Side-chain choices for a nanobody against a bacterial DksA/TraR zinc finger protein

The starting design is a nanobody (VHH) that sits on a mostly helical surface of a bacterial DksA/TraR C4-type zinc finger protein, using its CDR loops and part of its framework. All structures and binding outcomes here are computed predictions, and none has been measured.

Target sequence: MDSLAREARDALVQRGERLRSRARPPPSVPEPGSLLSEAERQELLDIDAALQRIAGGQFGRCERCGGAMGRHRLRAIPEARYCMTCATLGR

Starting design: QVQLVESGGGMVQPGGSLRLSCAASGFIKNVLLMSWVRRAPGKGPEWVSDIVWEGDGTWYADSVKGRFTISRDNAKNTLYLQMNSLKPEDTALYYCARDVRIGGVVRIHWGQGTQVTVSS

In silico complex, binder last:
């Protein structure tokens, strides 16, 4: 696993852990109302999918064309699924 | 509601220059990257260039390196593409795009495009 993939994995794990800790309210809370928003739930799904791509050796590969994504894009958006070319097509 | 509007396209002779602009018409926060993508007649889309919203990072497709320069003015919410030494193969509809993180989810906002035509 190269250093960018390790960096992305560590960042995604940390983001996922922060979101999951917010989904479990303290025992003293009268209502279990600290559930994640729809956007936060989608973020967890995107994080988990990206972690699966990293584990499967597919990090940085566009899911549509298979081409390598720019490393600067992957550093900014480690959960990215598509290169910019294919993102245009999949709109 | 945010809209991206490209301008500055037109007809130019080979070897000429054009400067494209892409203005945002609304408040945008958490912008990660801004991009230019082009679509030539009869071809699929081609990525041209990226710039980070913050910092000094710029990146270019090999086909445009040394001829095109991406830049931005964050105070004006405007992205630019300076195109020099234009060739007929640069003829395309040019789109701007912004990657924005909203509630942890990345969305891409696209403009409508501006036409660039390079011909004698």
């Amino acid at each position: 696993m190269d250093s960018l993939a390790r960096e992305a994995r560590d960042a995604l794990v940390q983001r996922g852990e922060r979101l999951r800790s917010r989904a479990r309210p303290p025992p003293s809370v009268p209502e279990p109302g600290s559930l994640l928003s729809e956007a936060e739930r989608q973020e967890l799904l995107d994080i988990d999918a990206a972690l699966q791509r990293i584990a499967g050796g597919q990090f940085g590969r566009c899911e549509r064309c298979g081409g390598a994504m720019g490393r600067h894009r992957l550093r900014a958006i480690p959960e990215a699924r598509y290169c910019m070319t294919c993102a245009t097509l999949g709109r | 509601q945010v809209q991206l509007v490209e301008s500055g396209g037109g007809m130019v002779q080979p070897g000429g220059s054009l400067r494209l602009s892409c203005a945002a018409s609304g408040f945008i926060k958490n912008v990660l990257l801004m991009s230019w993508v082009r679509r030539a007649p009869g071809k699929g889309p081609e990525w041209v260039s990226d710039i980070v919203w913050e910092g000094d990072g710029t990146w270019y497709a090999d086909s445009v390196k040394g001829r095109f320069t991406i830049s931005r003015d964050n105070a004006k919410n405007t992205l630019y593409l300076q195109m020099n030494s234009l060739k007929p193969e640069d003829t395309a509809l040019y789109y701007c795009a912004r990657d924005v993180r909203i509630g942890g989810v990345v969305r891409i906002h696209w403009g409508q495009g501006t036409q660039v035509t390079v011909s004698s």

Numbering is sequential along each chain, with no antibody scheme. In CDR3, Asp99 forms a salt bridge with target Arg73, Arg101 forms one with target Glu79, Val105 rests on target Gln42 and Glu43, and Val106 meets target Ile77. Leu32 and Leu33 in CDR1, with Asp50 and Trp59 in CDR2, cover the target from His72 to Ile77. Framework Pro45, Trp47 and Trp110 lie along the target helix from Met84 to Leu89.

Every swap is in the binder. Each mutant is built on and compared with the reference, meaning the best design so far.

1. p.Arg101Glu reverses the charge of a residue that pairs with target Glu79, hydrogen-bonds to the backbone of target Ala76 and sits near the like-charged target Arg15. This mutant is predicted to lose a great deal of affinity and is dropped. It has no reliable bound pose. Glutamate probably repels Glu79 and cannot donate the hydrogen bond, outweighing any attraction to Arg15.

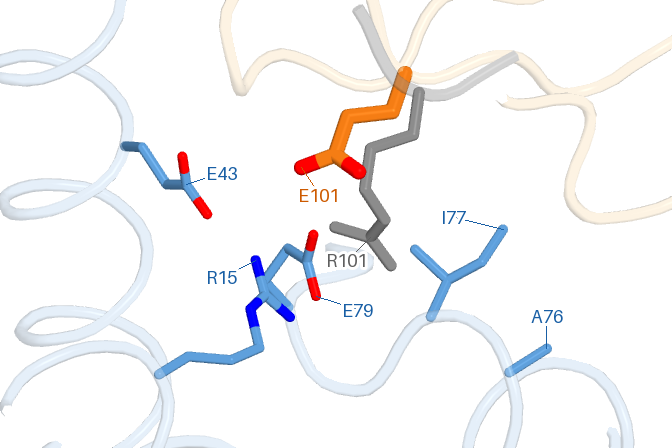
Binder p.Arg101Glu near target Arg15, Ala76 and Glu79, with the old side chain gray, the new one orange and target residues blue. Here and below, any dashes link polar atoms that lie close in one sampled model; the text goes by what most predictions agree on, which may be fewer bonds.

2. p.Leu33Trp enlarges a CDR1 residue lying against target His72, Arg73 and Ala76. The prediction places it far below the reference, so leucine stays. The model cannot settle on a complex, and the likely reason is that an indole ring needs more room than this helix face allows.

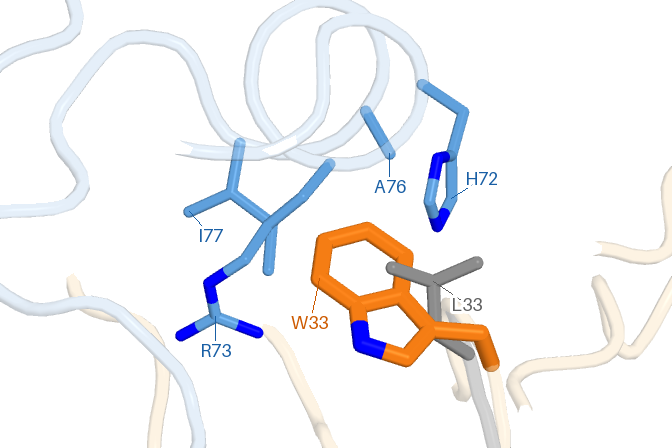
Binder p.Leu33Trp, overlaid on the reference pose, beside target His72, Arg73, Ala76 and Ile77.

3. p.Asp99Gln + p.Arg101Val + p.Ile108Trp changes the partners of target Arg73 and Glu79, plus an isoleucine that grazes target Arg73, Met84 and Ala87. Predicted result: a much worse binder, and nothing is kept. No dependable pose emerges. Removing both salt bridges could explain that, though the added bulk at binder position 108 may contribute.

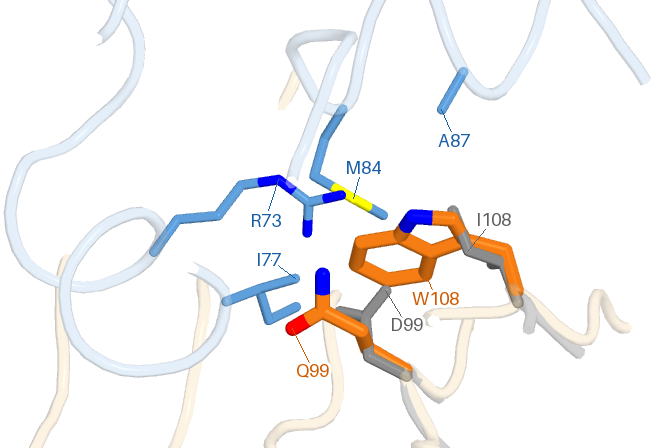
Binder p.Asp99Gln and p.Ile108Trp, overlaid on the reference pose, with target Arg73, Ile77, Met84 and Ala87.

4. p.Gly104Tyr puts a ring on a CDR3 glycine that only brushes target Arg15, Glu43 and Glu79. Affinity is expected to fall sharply, so the reference stands. The binder cannot be placed with confidence. The loop may need a backbone shape that glycine adopts easily, or may simply lack space for tyrosine.

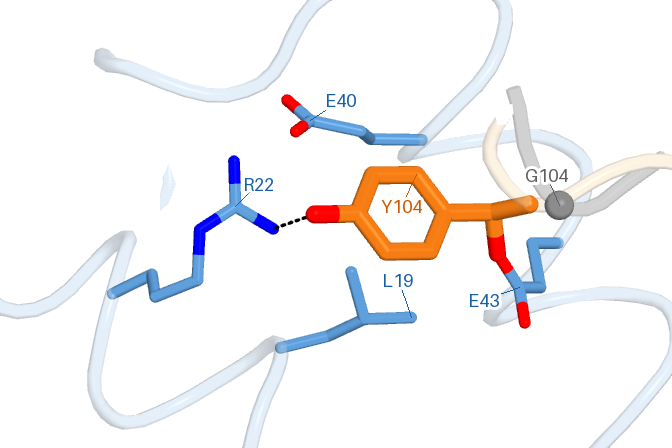
Binder p.Gly104Tyr with target Leu19, Arg22, Glu40 and Glu43.

5. p.Lys29Leu + p.Asp99Glu replaces a CDR1 lysine with no lasting target contact and lengthens the acid that pairs with target Arg73 and touches Ile77. Modelling puts this mutant far above the reference, and both swaps carry forward. Glu99 keeps those contacts and also lies against Arg73, while binder Leu33 leaves target Ala76. The extra methylene plausibly gives a more comfortable reach. Leu29 makes no steady contact either, but an indirect contribution cannot be excluded.

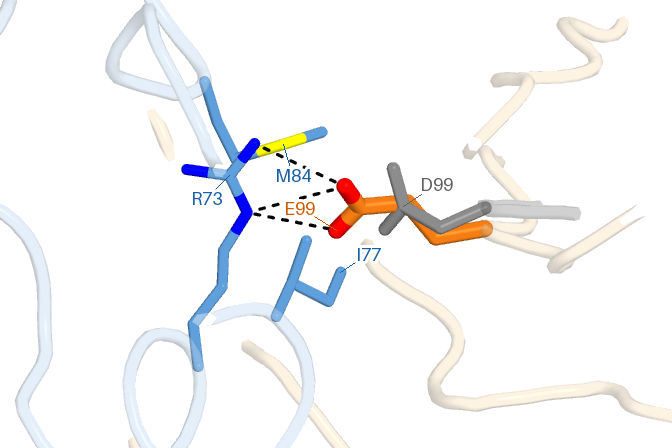
Binder p.Asp99Glu with target Arg73, Ile77 and Met84.

6. p.Leu33Phe + p.Arg101Lys alters the leucine on target Arg73 and the arginine linking target Ala76 and Glu79. The computed verdict is much weaker binding, and neither swap stays. Phe33 touches target His72, Arg73 and Ala76, and binder Asp50 gains a salt bridge to Arg73. However, binder Glu99 loses its packing against target Arg73 and Ile77, and Lys101 keeps the salt bridge without the backbone hydrogen bond. Crowding by the ring, loss of arginine's guanidinium group, or both may be responsible.

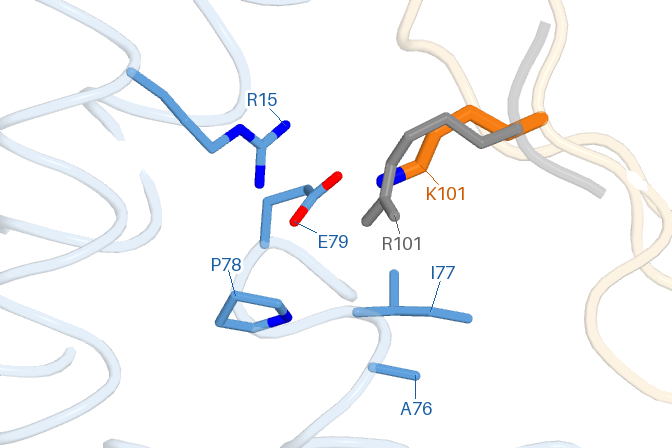
Binder p.Arg101Lys with target Arg15, Ala76 and Glu79.

7. p.Arg101Glu + p.Gly103Trp changes the partner of target Glu79 together with a glycine that skims target Ala39 and Glu43. The mutant is predicted to lose much of its affinity and is set aside. No convincing pose forms. The charge reversal was already very costly alone, so we learn only that tryptophan does not rescue it.

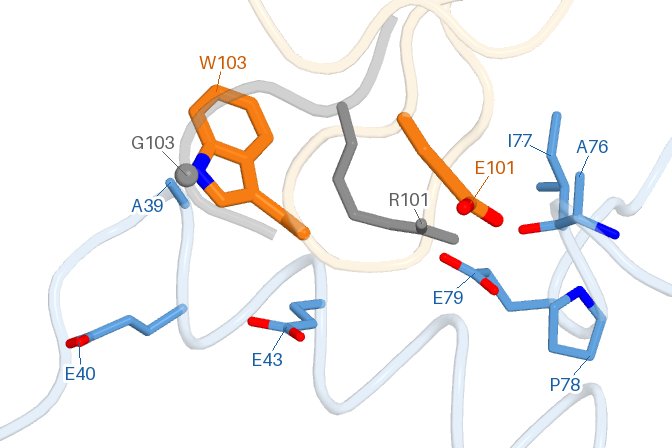
Binder p.Arg101Glu + p.Gly103Trp, overlaid on the reference pose, with target Ala39, Glu43, Ala76 and Glu79.

8. p.Trp53Tyr shrinks a CDR2 aromatic that has no regular contact with the target. The prediction ranks it above the reference, which it replaces. Tyr53 also stays off the target, while binder Leu33 picks up target His72. A small adjustment of neighbouring loops is possible, but the contacts give no direct explanation.

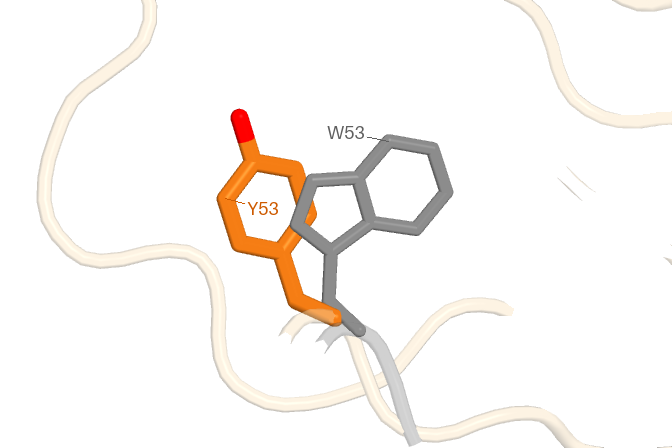
Binder p.Trp53Tyr, with no target residue near enough to draw.

9. p.Leu33Ile + p.Val100Ala + p.Gly103Asn changes the leucine on target His72 and Arg73, a valine without steady target contact, and the glycine skimming target Ala39 and Glu43. Predicted result: a better binder, and all three swaps enter the reference. Ile33 touches only Arg73, while Ala100 and Asn103 sit much like their predecessors. Binder Val106 gains target Glu79, and binder Ile108 gains target Met84. In exchange, binder Val37 and Glu99 stop packing against target Met84 and Arg73 respectively, and binder Gly111 loses a backbone hydrogen bond to target Arg91. CDR3 may be seated better, but no single swap can take the credit.

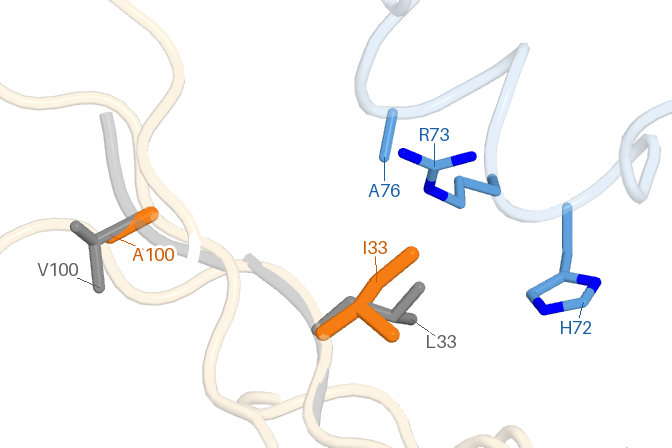
Binder p.Leu33Ile and p.Val100Ala with target His72, Arg73 and Ala76.

10. p.Ile33Leu + p.Glu99Asn + p.Asn103Gly restores the earlier residues facing target Arg73 and the Ala39 region, and neutralises the acid paired with Arg73. The mutant is expected to keep about the same affinity, so the reference is unchanged. Asn99 hydrogen-bonds to Arg73 and still touches target Ile77. Leu33 regains target His72 and Ala76, binder Val37 meets target Met84 and Thr88, and binder Trp47 reaches His72. A neutral hydrogen bond plus wider packing can apparently stand in for the salt bridge.

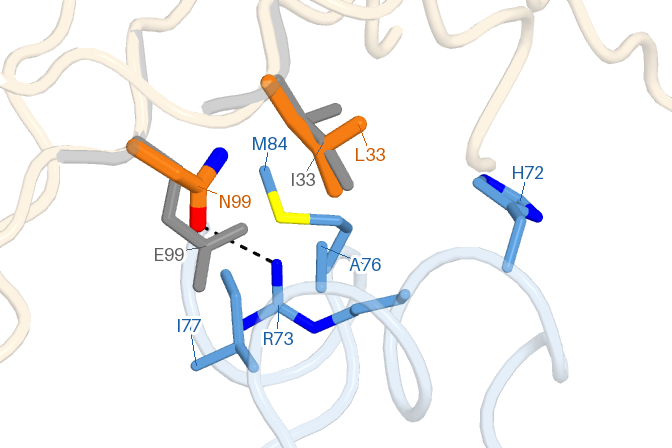
Binder p.Ile33Leu and p.Glu99Asn with target His72, Arg73, Ala76 and Ile77.

11. p.Glu99Asp + p.Val105Ile shortens the acid at target Arg73 and Ile77 and enlarges the valine on target Ala39, Gln42 and Glu43. Modelling places it below the reference, and it is dropped. Asp99 retains the same contacts, but Ile105 loses Ala39. Binder Val106 also leaves target Glu79, while binder Ile33 gains target Ala76. Either swap could be nudging CDR3 into a poorer fit.

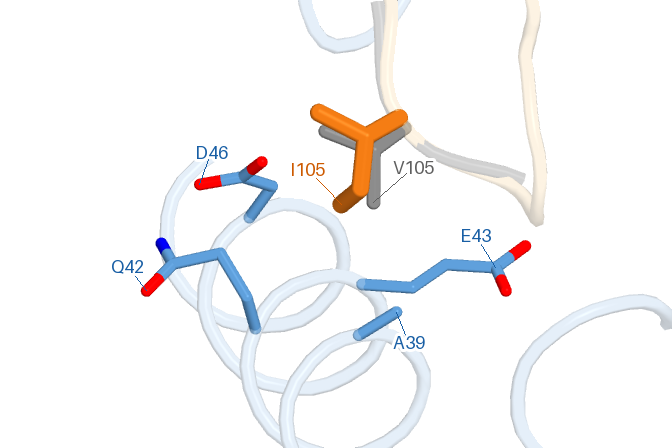
Binder p.Val105Ile with target Ala39, Gln42, Glu43 and Asp46.

12. p.Ile33Glu + p.Arg101Phe replaces the isoleucine on target Arg73 and the arginine holding target Ala76 and Glu79. The computed verdict is a far worse binder, so neither swap is kept. There is no trustworthy pose to inspect. Phenylalanine can make neither of arginine's polar interactions, and glutamate may pay for being partly buried despite the nearby Arg73.

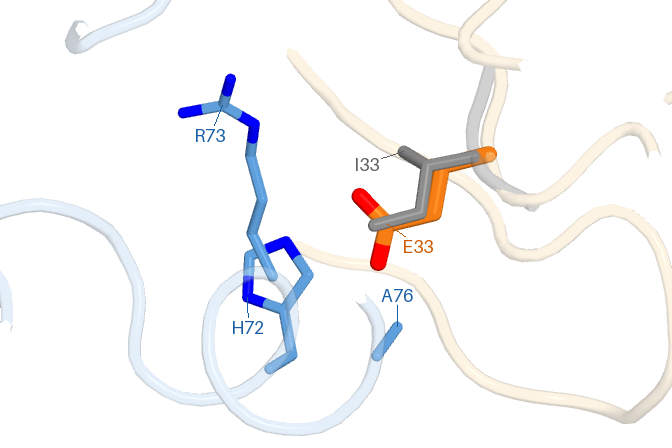
Binder p.Ile33Glu, overlaid on the reference pose, with target His72, Arg73 and Ala76.

13. p.Ile33Leu + p.Asp50Lys + p.Ile108Asn changes the isoleucines on target Arg73 and Met84, and the aspartate hydrogen-bonded to target His72. Predicted affinity drops steeply, and the reference holds. The binder's placement becomes uncertain. Leucine has been tolerated at binder position 33, so suspicion falls on a positive charge near His72 and Arg73, or a polar amide against Met84.

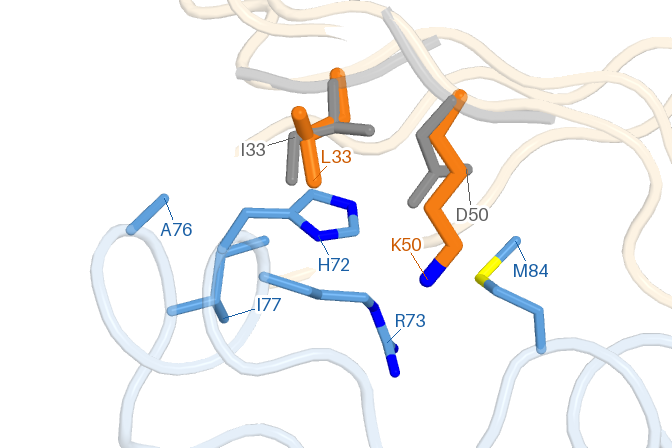
Binder p.Ile33Leu and p.Asp50Lys, overlaid on the reference pose, with target His72, Arg73 and Met84.

14. p.Arg101Asn + p.Val106Ile + p.Ile108Lys alters the arginine at target Ala76 and Glu79, the valine on target Ile77 and Glu79, and the isoleucine on target Met84. The prediction puts it far below the reference, and it is discarded. No clear binding mode remains. Asparagine is uncharged and probably too short to replace arginine, and lysine may suit methionine poorly, but the effects cannot be separated.

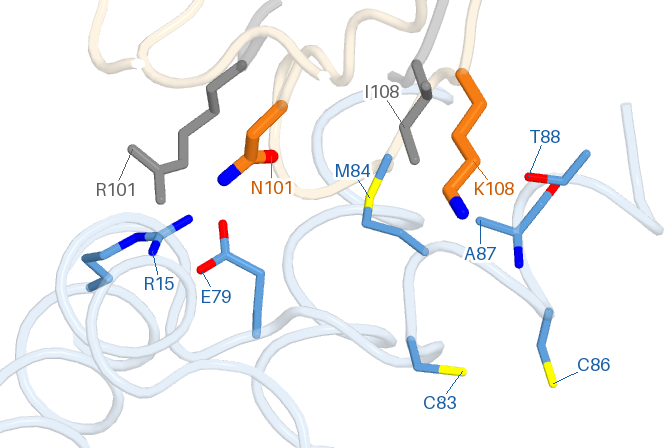
Binder p.Arg101Asn and p.Ile108Lys with target Arg15, Glu79, Met84 and Ala87.

15. p.Ile33Ala + p.Asp50Ile + p.Arg101Tyr replaces the partners of target Arg73, His72 and Glu79, respectively. Predicted result: much weaker binding, leaving the reference in place. The model finds no secure pose. Alanine offers less packing surface, isoleucine has no side-chain hydrogen bond and tyrosine lacks the positive charge, so each could contribute.

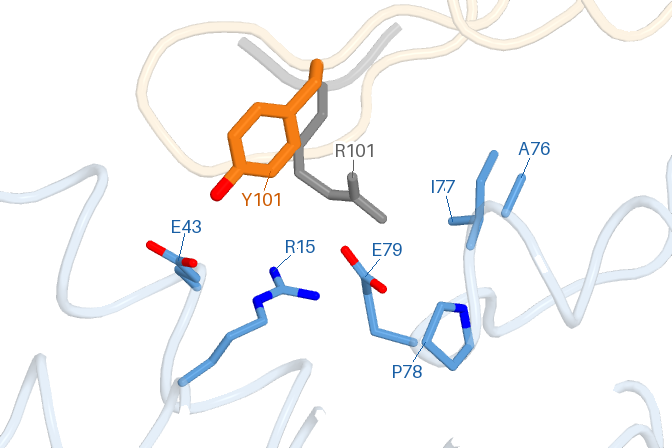
Binder p.Arg101Tyr, overlaid on the reference pose, with target Arg15, Ala76 and Glu79.

16. p.Val52His + p.Glu99Asp changes a CDR2 valine with no persistent target contact and shortens the acid at target Arg73 and Ile77. The mutant is expected to lose affinity and is not kept. His52 grazes target His72, and Asp99 keeps the salt bridge. Binder Ile33 gains target Ala76, and binder Val37 takes over from Ile108 on target Met84. Alongside mutants 5 and 11, this suggests glutamate is the better acid here, although that swap never appears alone.

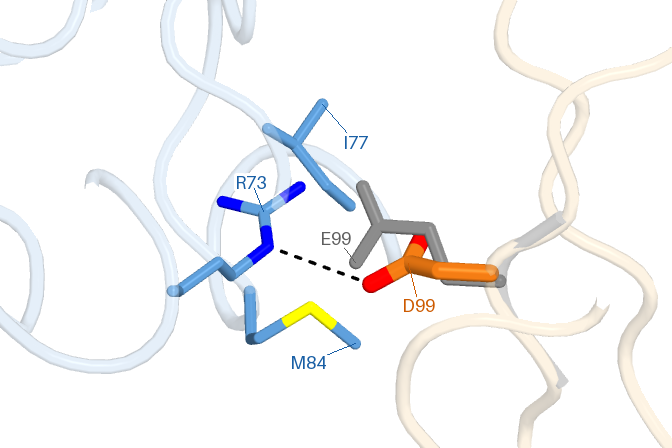
Binder p.Glu99Asp with target Arg73, Ile77 and Met84.

The best design overall is mutant 9, which has a confidently modelled interface and is predicted to bind far better than the start. It carries p.Lys29Leu + p.Leu33Ile + p.Trp53Tyr + p.Asp99Glu + p.Val100Ala + p.Gly103Asn.

Final design: QVQLVESGGGMVQPGGSLRLSCAASGFILNVLIMSWVRRAPGKGPEWVSDIVYEGDGTWYADSVKGRFTISRDNAKNTLYLQMNSLKPEDTALYYCAREARINGVVRIHWGQGTQVTVSS

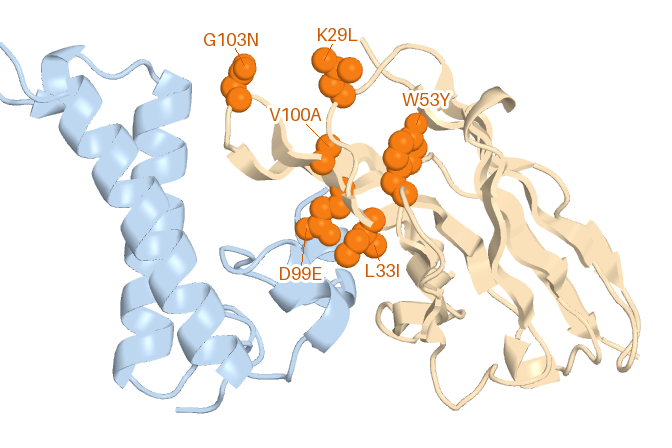
The final complex, with the target pale blue, the binder pale orange and side chains that differ from the start as orange spheres.

For this target, the predictions favor arginine at binder position 101, where it can engage both target Glu79 and the Ala76 backbone. Every mutant lacking it fares far worse, though only glutamate is tested alone. Facing target Arg73, they favor glutamate at binder position 99, with asparagine workable in one combination, and a medium aliphatic residue, isoleucine or leucine, at position 33. The favored binder also keeps Asp50 for target His72, Val105 on the helix around target Gln42, Leu32 and Val106 on target Ile77, and Ile108 with the hydrophobic framework on the helix around target Met84. Away from the contact surface, tyrosine is preferred to tryptophan at binder position 53.

The predictions argue against large aromatics at binder positions 33 and 104 and, less certainly, against removing the acid at 50 or putting polar or charged side chains at 108.